The site on this target, a NUDIX domain-containing protein from Nonomuraea, poses a mixed chemical problem. Tryptophan, methionine and leucine side chains offer greasy surface, but they lie among glutamates, arginines and loops with exposed polar backbone. A binder has to cover the first kind of surface without stranding the charges and hydrogen-bonding groups of the second.

Target sequence: MPGSAGALVFVGGQALLLWRDPSGWEIPLGEIGPGEDAQVAAARHVEEQTGWRPGPLQPLIRVRSAGDDHAIFVANRASPGAEERRTMWVPVLRVQELIDEQAITSATTTAALLYQLADLLQVRAVH

Starting nanobody (VHH) sequence: EVQLVESGGGLVQPGGSLRLSCAASGGTSFRGTIGWFRQAPGKEREFVAAIIVKLQATAYADSVKGRFTISADNSKNTAYLQMNSLKPEDTAVYYCAKLHANQDDDWGQGTLVTVSS

Predicted complex (target, then binder):
């Protein structure tokens, strides 16, 4: 059972990241509240942490590591809210450069972005 | 570690423009995430803009979006903040920083911008 939920907001080939001190650029992610559905928690964290309102969410990947269990969703639509935060849209096709530059160090964010990249590349191979 | 030196601050009238520079000394490559922050008297330091140099991807605080532009020239080891349509509330000491994941950030000493008639 996951303790945290987050979302990769992926629009037009770009992912929405926020700066989280000290870890670097990350997807929105946070705890699932008592009795809260993971998908609802993920959408809430996107809006609270970035100011963007995500469209419908779908499961993307489950990331488990020592003591952590993160349910990650993807949203393919989003609209800006009234108050944006320290956020940046980055092209998923260039995510390896972000990792090489140590702009992204979170295992969960790295896994989500690479998983989305793999899925994107399979689609672009025209199957 | 990088030493950062800001320049370009000064006194300007409302509606005016300034271009701030942030030069990295010591000869290291100007890479990663470079940010601009500002601190008005009696206030907490606040985020203004950031750029991931290699990607040229940018982020801005809502209060400056559309008026300020961050850029970086890796060949000159320099980042810039073009500030247009300046307002009295933009008055602050402006700092550039090299932001690091999982270690202390590098900060410049700051440059004062005063927007006043």
């Amino acid at each position: 059972m996951p303790g945290s939920a987050g979302a990769l907001v992926f629009v037009g080939g770009q992912a929405l990241l926020l700066w989280r001190d000290p870890s670097g650029w990350e997807i929105p992610l946070g705890e699932i509240g008592p009795g809260e559905d993971a998908q609802v928690a993920a959408a809430r964290h996107v809006e609270e942490q970035t100011g963007w309102r995500p469209g419908p969410l779908q499961p993307l990947i489950r990331v488990r590591s020592a003591g952590d269990d993160h349910a990650i969703f993807v949203a393919n639509r989003a609209s800006p809210g009234a108050e944006e935060r320290r956020t940046m849209w980055v092209p998923v096709l260039r995510v390896q450069e972000l990792i090489d530059e140590q702009a992204i160090t979170s295992a969960t964010t790295t896994a989500a972005l690479l998983y989305q990249l793999a899925d994107l590349l399979q689609v672009r191979a025209v199957h | 570690e990088v030493q950062l030196v800001e320049s370009g601050g000064g006194l300007v009238q409302p509606g005016g423009s300034l271009r701030l520079s942030c030069a990295a000394s010591g000869g290291t490559s100007f890479r990663g995430t470079i940010g601009w922050f500002r601190q008005a008297p009696g206030k907490e330091r606040e985020f203004v803009a950031a750029i991931i140099v290699k990607l040229q991807a940018t982020a801005y605080a809502d209060s400056v979006k559309g008026r300020f532009t961050i850029s970086a020239d890796n060949s000159k080891n320099t980042a810039y903040l073009q500030m247009n349509s300046l307002k009295p509330e933009d008055t602050a000491v402006y700092y550039c920083a090299k932001l690091h994941a999982n270690q202390d950030d590098d900060w410049g000493q700051g440059t004062l911008v005063t927007v006043s008639s």

Residues are numbered sequentially along each chain, without an antibody numbering scheme. All structures and changes in binding described here are computed predictions, not experimental observations.

At the start, the binder's CDR2 lies across the target's Trp25, Met88 and the helix bearing Glu97, Leu98 and Glu101. CDR1 reaches Trp25 and Glu101, CDR3 meets Trp19, Pro22, Ser23 and Thr105, and framework phenylalanines rest against Arg86. Each mutant carries one swap and is compared with the template, meaning the best design so far.

## Mutant 1: Lys54→Ser

Swapping Lys54→Ser in CDR2 raises predicted affinity. The lysine lies along the target's Glu97 and Glu101 without forming a salt bridge to either. Serine keeps the backbone hydrogen bond to the target's Arg94, gives up Glu97 and makes a hydrogen bond to Glu101. A short, well-placed hydroxyl seems to be worth more here than a flexible positive charge that is merely near acids. This mutant becomes the template.

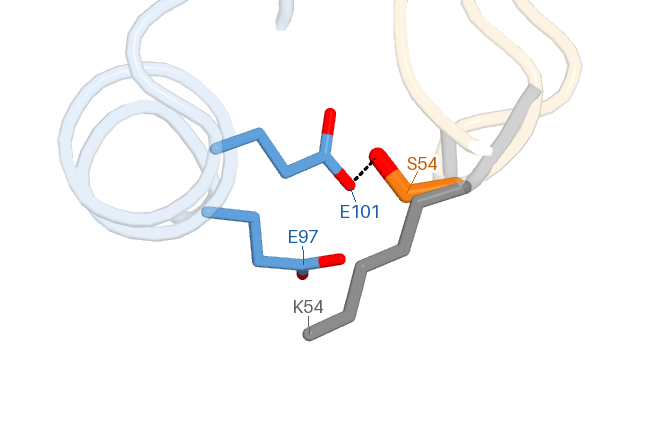
Lys54→Ser beside Glu97 and Glu101, with the old side chain in gray, the new one in orange and the target's residues in blue. Throughout, dashed lines are the polar contacts of just the one model drawn; some don't hold up in repeat predictions, and the text doesn't count them.

## Mutant 2: Asn102→Asp

With Asn102→Asp in CDR3, predicted affinity is far lower. The asparagine hydrogen-bonds to the target's Thr105, and its backbone pairs with that of Pro22. The mutant has no reliable modelled placement, so its contacts are unknown. Aspartate has nearly the same shape, which suggests that the added charge or the loss of the amide's hydrogen-bond donor is to blame. Asn102 stays.

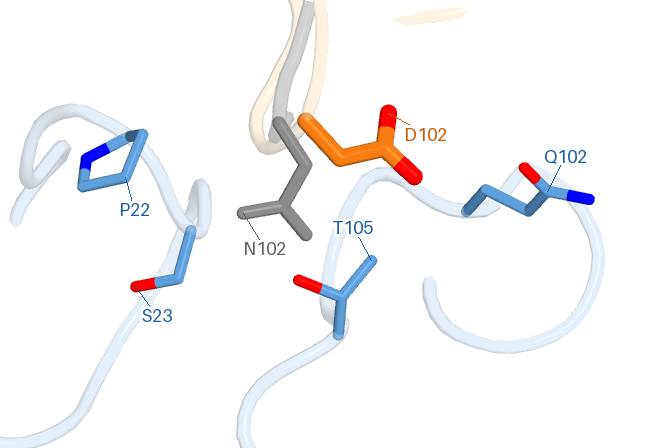
Asn102→Asp laid onto the template's pose, near the target's Pro22, Ser23, Gln102 and Thr105.

## Mutant 3: Ala101→Gly

Predicted affinity is much higher for Ala101→Gly, also in CDR3. Alanine touches the target's Ser23 and Thr105, whereas glycine only grazes Ser23. The larger changes are elsewhere: the binder's Phe47 gains contact with Trp19, Ala50 with Trp25, and Ile52 with Ala103. In exchange, Phe37 leaves Arg86, Ile52 leaves Leu98, and Asn102 loses its backbone bond to Pro22. Removing the methyl group, or freeing the backbone, probably lets the binder settle against the target's tryptophans. Gly101 joins the template.

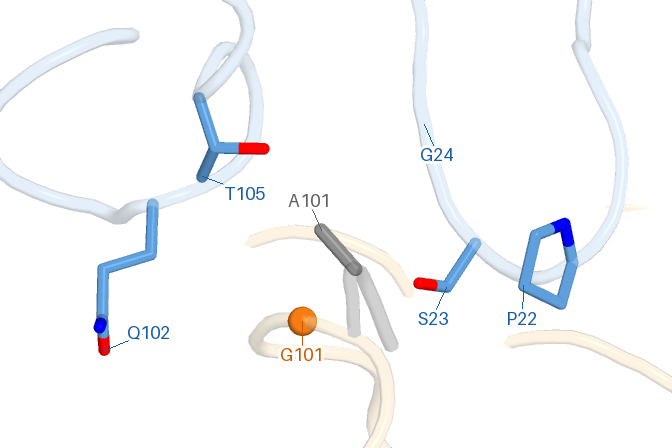
Ala101→Gly with the target's Pro22, Ser23, Gly24, Gln102 and Thr105.

## Mutant 4: His100→Tyr

His100→Tyr in CDR3 sends predicted affinity sharply lower. Histidine hydrogen-bonds to the target's Gln102, while tyrosine only leans against that residue. In this template, the larger ring apparently offers too little to repay the lost polar interaction. The swap is not kept.

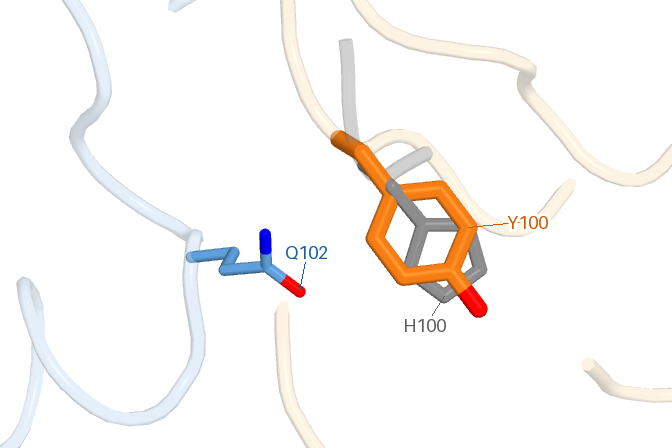
His100→Tyr next to the target's Gln102.

## Mutant 5: Ala57→Asp

The CDR2 swap Ala57→Asp gives a much lower predicted affinity. Alanine's methyl group rests on the target's Met88, and with aspartate the complex cannot be modelled with confidence. A carboxylate pressed against methionine would shed water without gaining a partner, a likely cost on this nonpolar patch. The template keeps alanine.

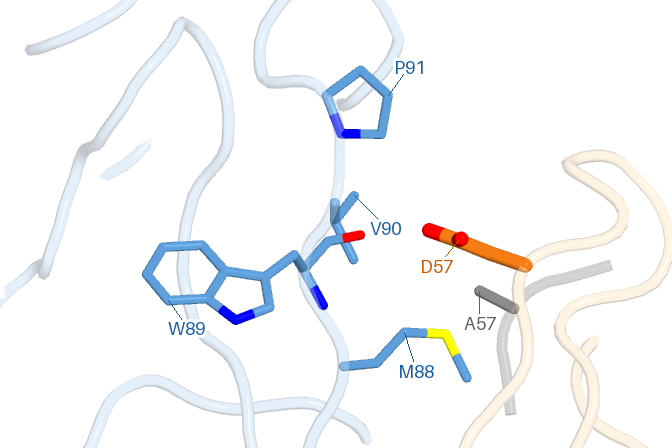
Ala57→Asp near the target's Met88, Trp89, Val90 and Pro91.

## Mutant 6: Gly101→Asn

For Gly101→Asn, predicted affinity falls steeply. Glycine makes only glancing contact with the target's Ser23, and the asparagine mutant finds no dependable binding position. Since alanine also does worse than glycine, the sparse contact probably does not signal a cavity waiting to be filled. Gly101 remains.

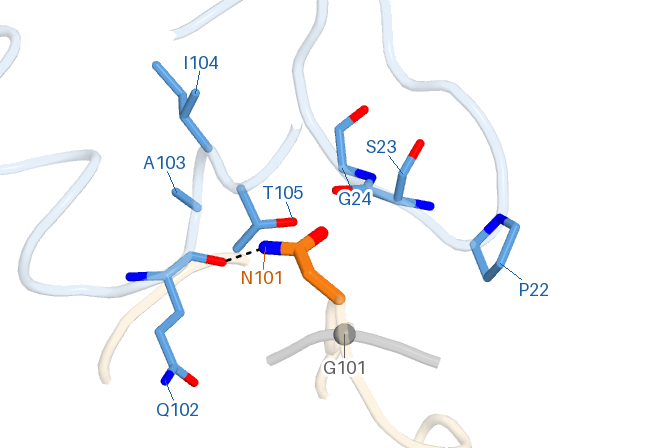
Gly101→Asn between the target's Pro22 to Gly24 and Gln102 to Thr105 stretches.

## Mutant 7: Leu55→Phe

Leu55→Phe in CDR2 leaves predicted affinity far lower. In the template, leucine nestles among the target's Val90, Pro91, Arg94 and Leu98. With phenylalanine, the binder's placement is uncertain. Both side chains are hydrophobic, so shape is the likelier issue: a rigid, flat ring may not fit where a branched aliphatic group does. Leucine is retained.

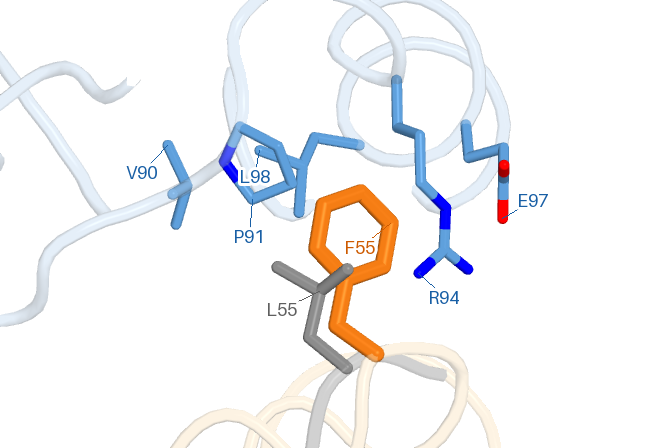
Leu55→Phe among the target's Val90, Pro91, Arg94, Glu97 and Leu98.

## Mutant 8: Asn102→Tyr

A large drop in predicted affinity follows Asn102→Tyr. In the current template, the asparagine is linked to the target's Ser23 by a backbone hydrogen bond. The tyrosine mutant yields no trustworthy arrangement to compare. Taken with the aspartate result, this suggests that the CDR3 loop prefers a compact, neutral residue here, though the contacts do not establish why. The template is unchanged.

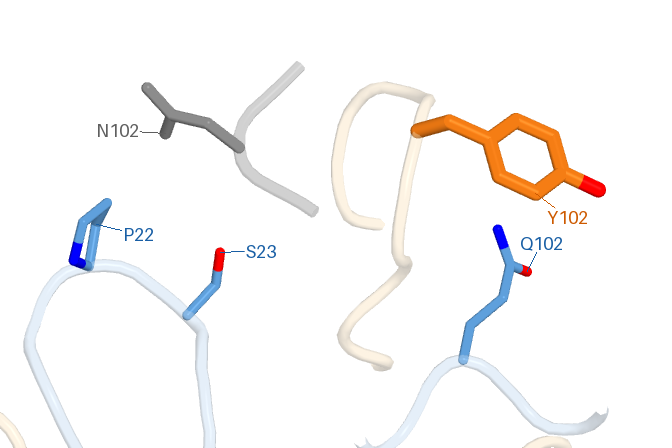
Asn102→Tyr superimposed on the template's pose, with the target's Pro22, Ser23 and Gln102.

## Mutant 9: Leu55→Tyr

Predicted affinity is much lower with Leu55→Tyr. Leucine's fit against the target's Val90, Pro91, Arg94 and Leu98 gives way to a complex too uncertain to interpret. Adding a hydroxyl does not rescue the aromatic ring, consistent with a hollow that has limited room. Leu55 stays in place.

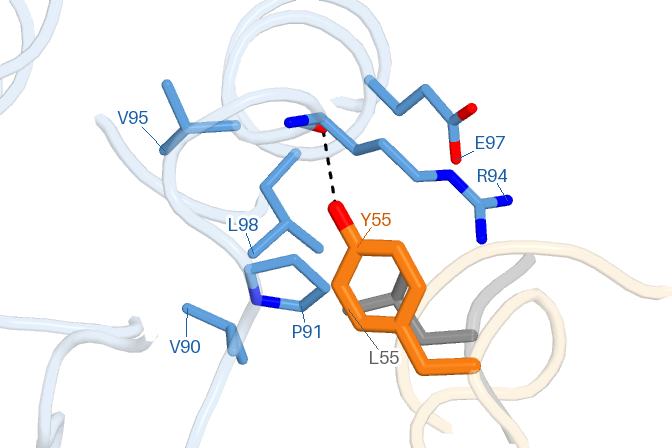
Leu55→Tyr with the target's Val90, Pro91, Arg94, Val95, Glu97 and Leu98.

## Mutant 10: Leu99→Tyr

Leu99→Tyr in CDR3 brings a higher predicted affinity. Leucine touches the target's Trp19 and Ser23. Tyrosine keeps both, extends to Pro22 and Gly24, and hydrogen-bonds to the backbone of Pro22, Ser23 and Gly24. The salt bridge from the binder's Arg31 to the target's Glu101, seen in the starting design, also returns. Tyrosine plausibly suits this spot because its ring can cover tryptophan while its hydroxyl serves exposed backbone. This mutant is the new template.

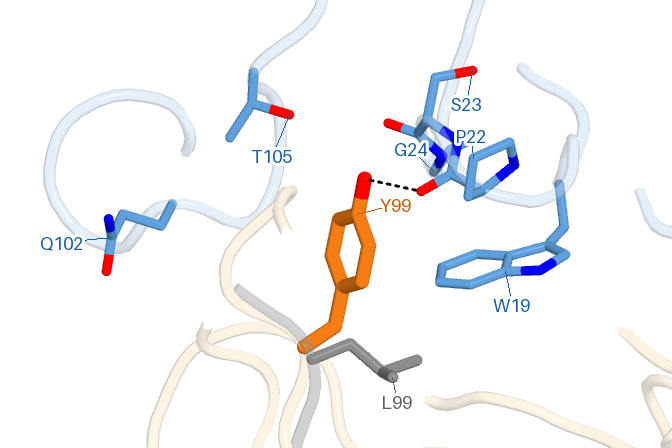
Leu99→Tyr beside the target's Trp19, Pro22, Ser23 and Gly24.

## Mutant 11: Ala57→Pro

With Ala57→Pro, predicted affinity is far lower. Proline keeps alanine's contact with the target's Met88 and adds Val90, but the binder shifts. Its Arg31 loses the salt bridge to Glu101, and Phe37 and Phe47 both come away from Trp19. A local gain thus comes with losses across the interface. Proline's bulk or its constraint on the backbone may be responsible, and together with aspartate it suggests that this position tolerates little beyond a methyl group. The swap is dropped.

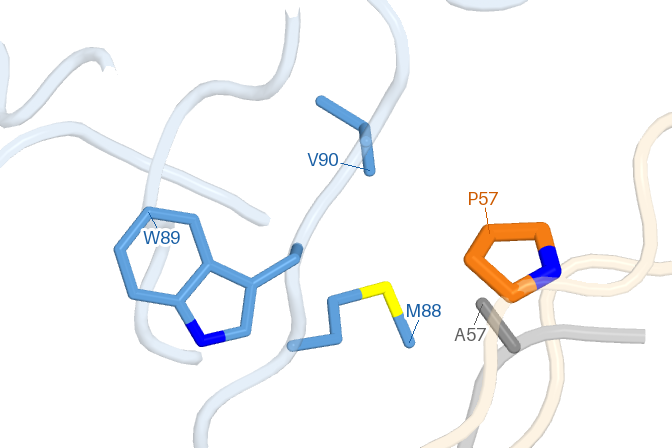
Ala57→Pro against the target's Met88, Trp89 and Val90.

## Mutant 12: Leu55→Phe

Made on the template that now carries Tyr99, Leu55→Phe again lowers predicted affinity greatly. Leucine still sits among the target's Val90, Pro91, Arg94 and Leu98, and phenylalanine again leaves the docking unresolved. The change in CDR3 evidently does nothing to accommodate a ring in this part of CDR2. Leucine is kept.

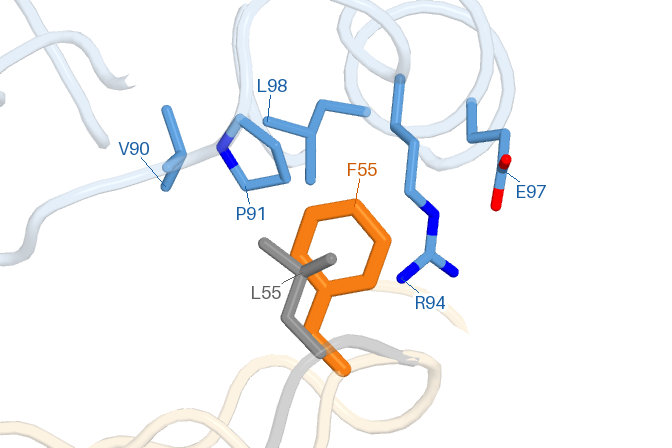
Leu55→Phe on the Tyr99 template, near the target's Val90, Pro91, Arg94, Glu97 and Leu98.

## Mutant 13: Ala50→Val

Ala50→Val in CDR2 makes predicted affinity much lower. Alanine lies against the target's Trp25, and no credible placement emerges for the valine mutant. Valine's extra methyl groups may hold the binder off the indole ring, undoing a close approach that alanine allows. Ala50 remains in the template.

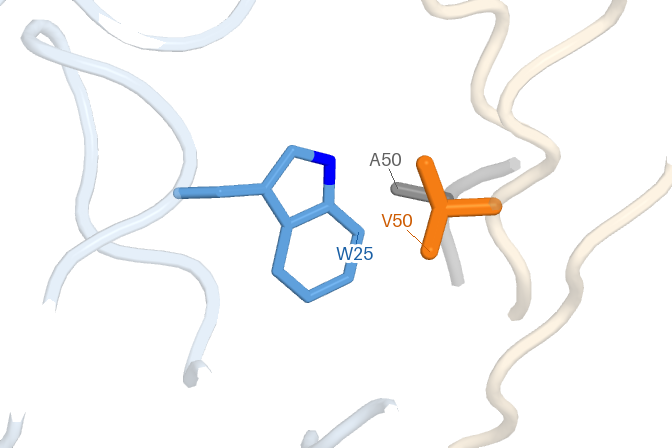
Ala50→Val facing the target's Trp25.

## Mutant 14: His100→Tyr

On the Tyr99 template, His100→Tyr gives a higher predicted affinity. As before, histidine's hydrogen bond to the target's Gln102 is replaced by simple contact, but now Tyr100 also makes a backbone hydrogen bond with Thr105. The binder's Tyr99 meanwhile loses its hold on Ser23 and its hydrogen bond to Gly24, while keeping Trp19 and Pro22.

The only sequence difference from mutant 4 is Tyr99 in place of leucine, so the value of this swap depends on its neighbour. Tyr99 may position the loop so that Tyr100 can reach Thr105, although the contacts alone do not show why the trade is favorable. Tyr100 is carried forward.

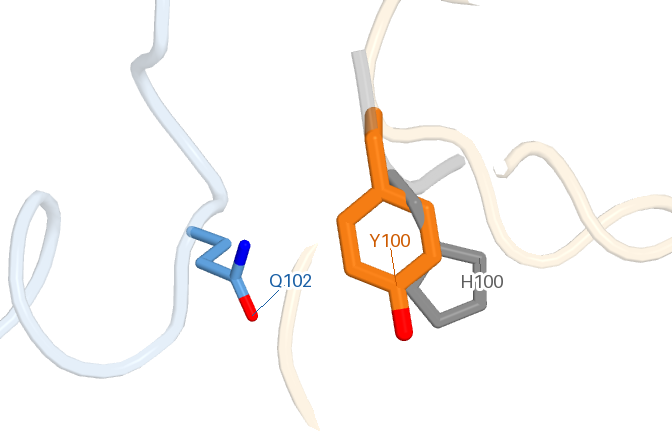
His100→Tyr on the Tyr99 template, beside the target's Gln102.

## Mutant 15: Gly101→Trp

Predicted affinity is far lower after Gly101→Trp. Glycine just brushes the target's Pro22 and Ser23, and the tryptophan mutant has no convincing bound arrangement. Alanine, asparagine and tryptophan differ widely in chemistry yet all trail glycine, which points to a need for minimal size or for glycine's backbone freedom. Gly101 is retained.

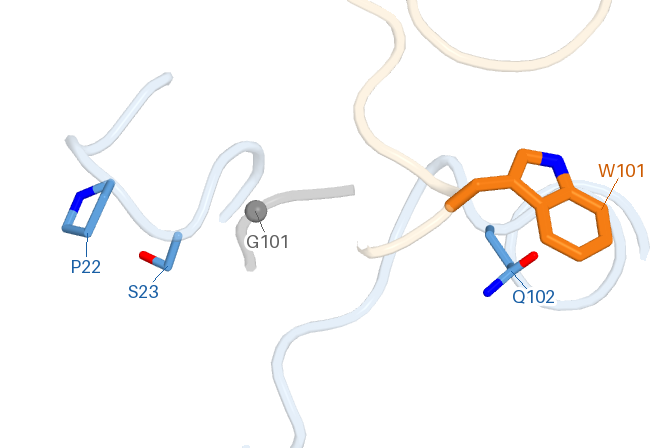
Gly101→Trp overlaid on the template's pose, with the target's Pro22, Ser23 and Gln102.

## The resulting design

The best design overall is mutant 14, which carries Lys54→Ser + Leu99→Tyr + His100→Tyr + Ala101→Gly. Its predicted affinity is far higher than that of the starting nanobody, and its interface is modelled with confidence.

Final sequence: EVQLVESGGGLVQPGGSLRLSCAASGGTSFRGTIGWFRQAPGKEREFVAAIIVSLQATAYADSVKGRFTISADNSKNTAYLQMNSLKPEDTAVYYCAKYYGNQDDDWGQGTLVTVSS

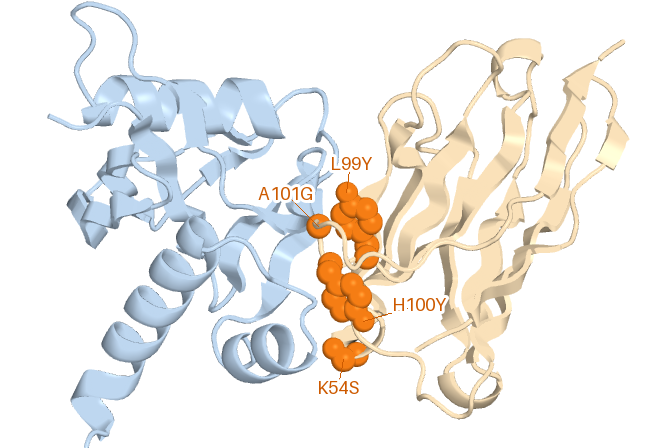
The whole final complex, with the target in pale blue, the binder in pale orange and the side chains that differ from the start as orange spheres.

## What this target wants

The predictions favor a binder that closely covers the target's Trp19 and Trp25. The binder's Thr33 and Ala50 meet both rings, Phe37, Phe47 and Tyr99 add to the cover on Trp19, and Ile52 and Ala59 to that on Trp25. Alongside, small Ala57 suits the target's Met88, and aliphatic Leu55 suits the hollow formed by Val90, Pro91, Arg94 and Leu98.

Polar contacts complete the modelled interface. The binder's Ser54 hydroxyl and Arg31 both engage the target's Glu101, and its Lys65 pairs with Glu84. In CDR3, the predictions favor tyrosine at 99 to reach the target's Pro22 backbone, tyrosine at 100 only once Tyr99 is present, glycine at 101 and asparagine at 102.

They disfavor aromatic rings at binder position 55, valine at 50, aspartate or proline at 57, aspartate or tyrosine at 102, and every side chain tried at 101. Added bulk is predicted to help only at 99 and 100, in both cases along with a new hydrogen bond to the target.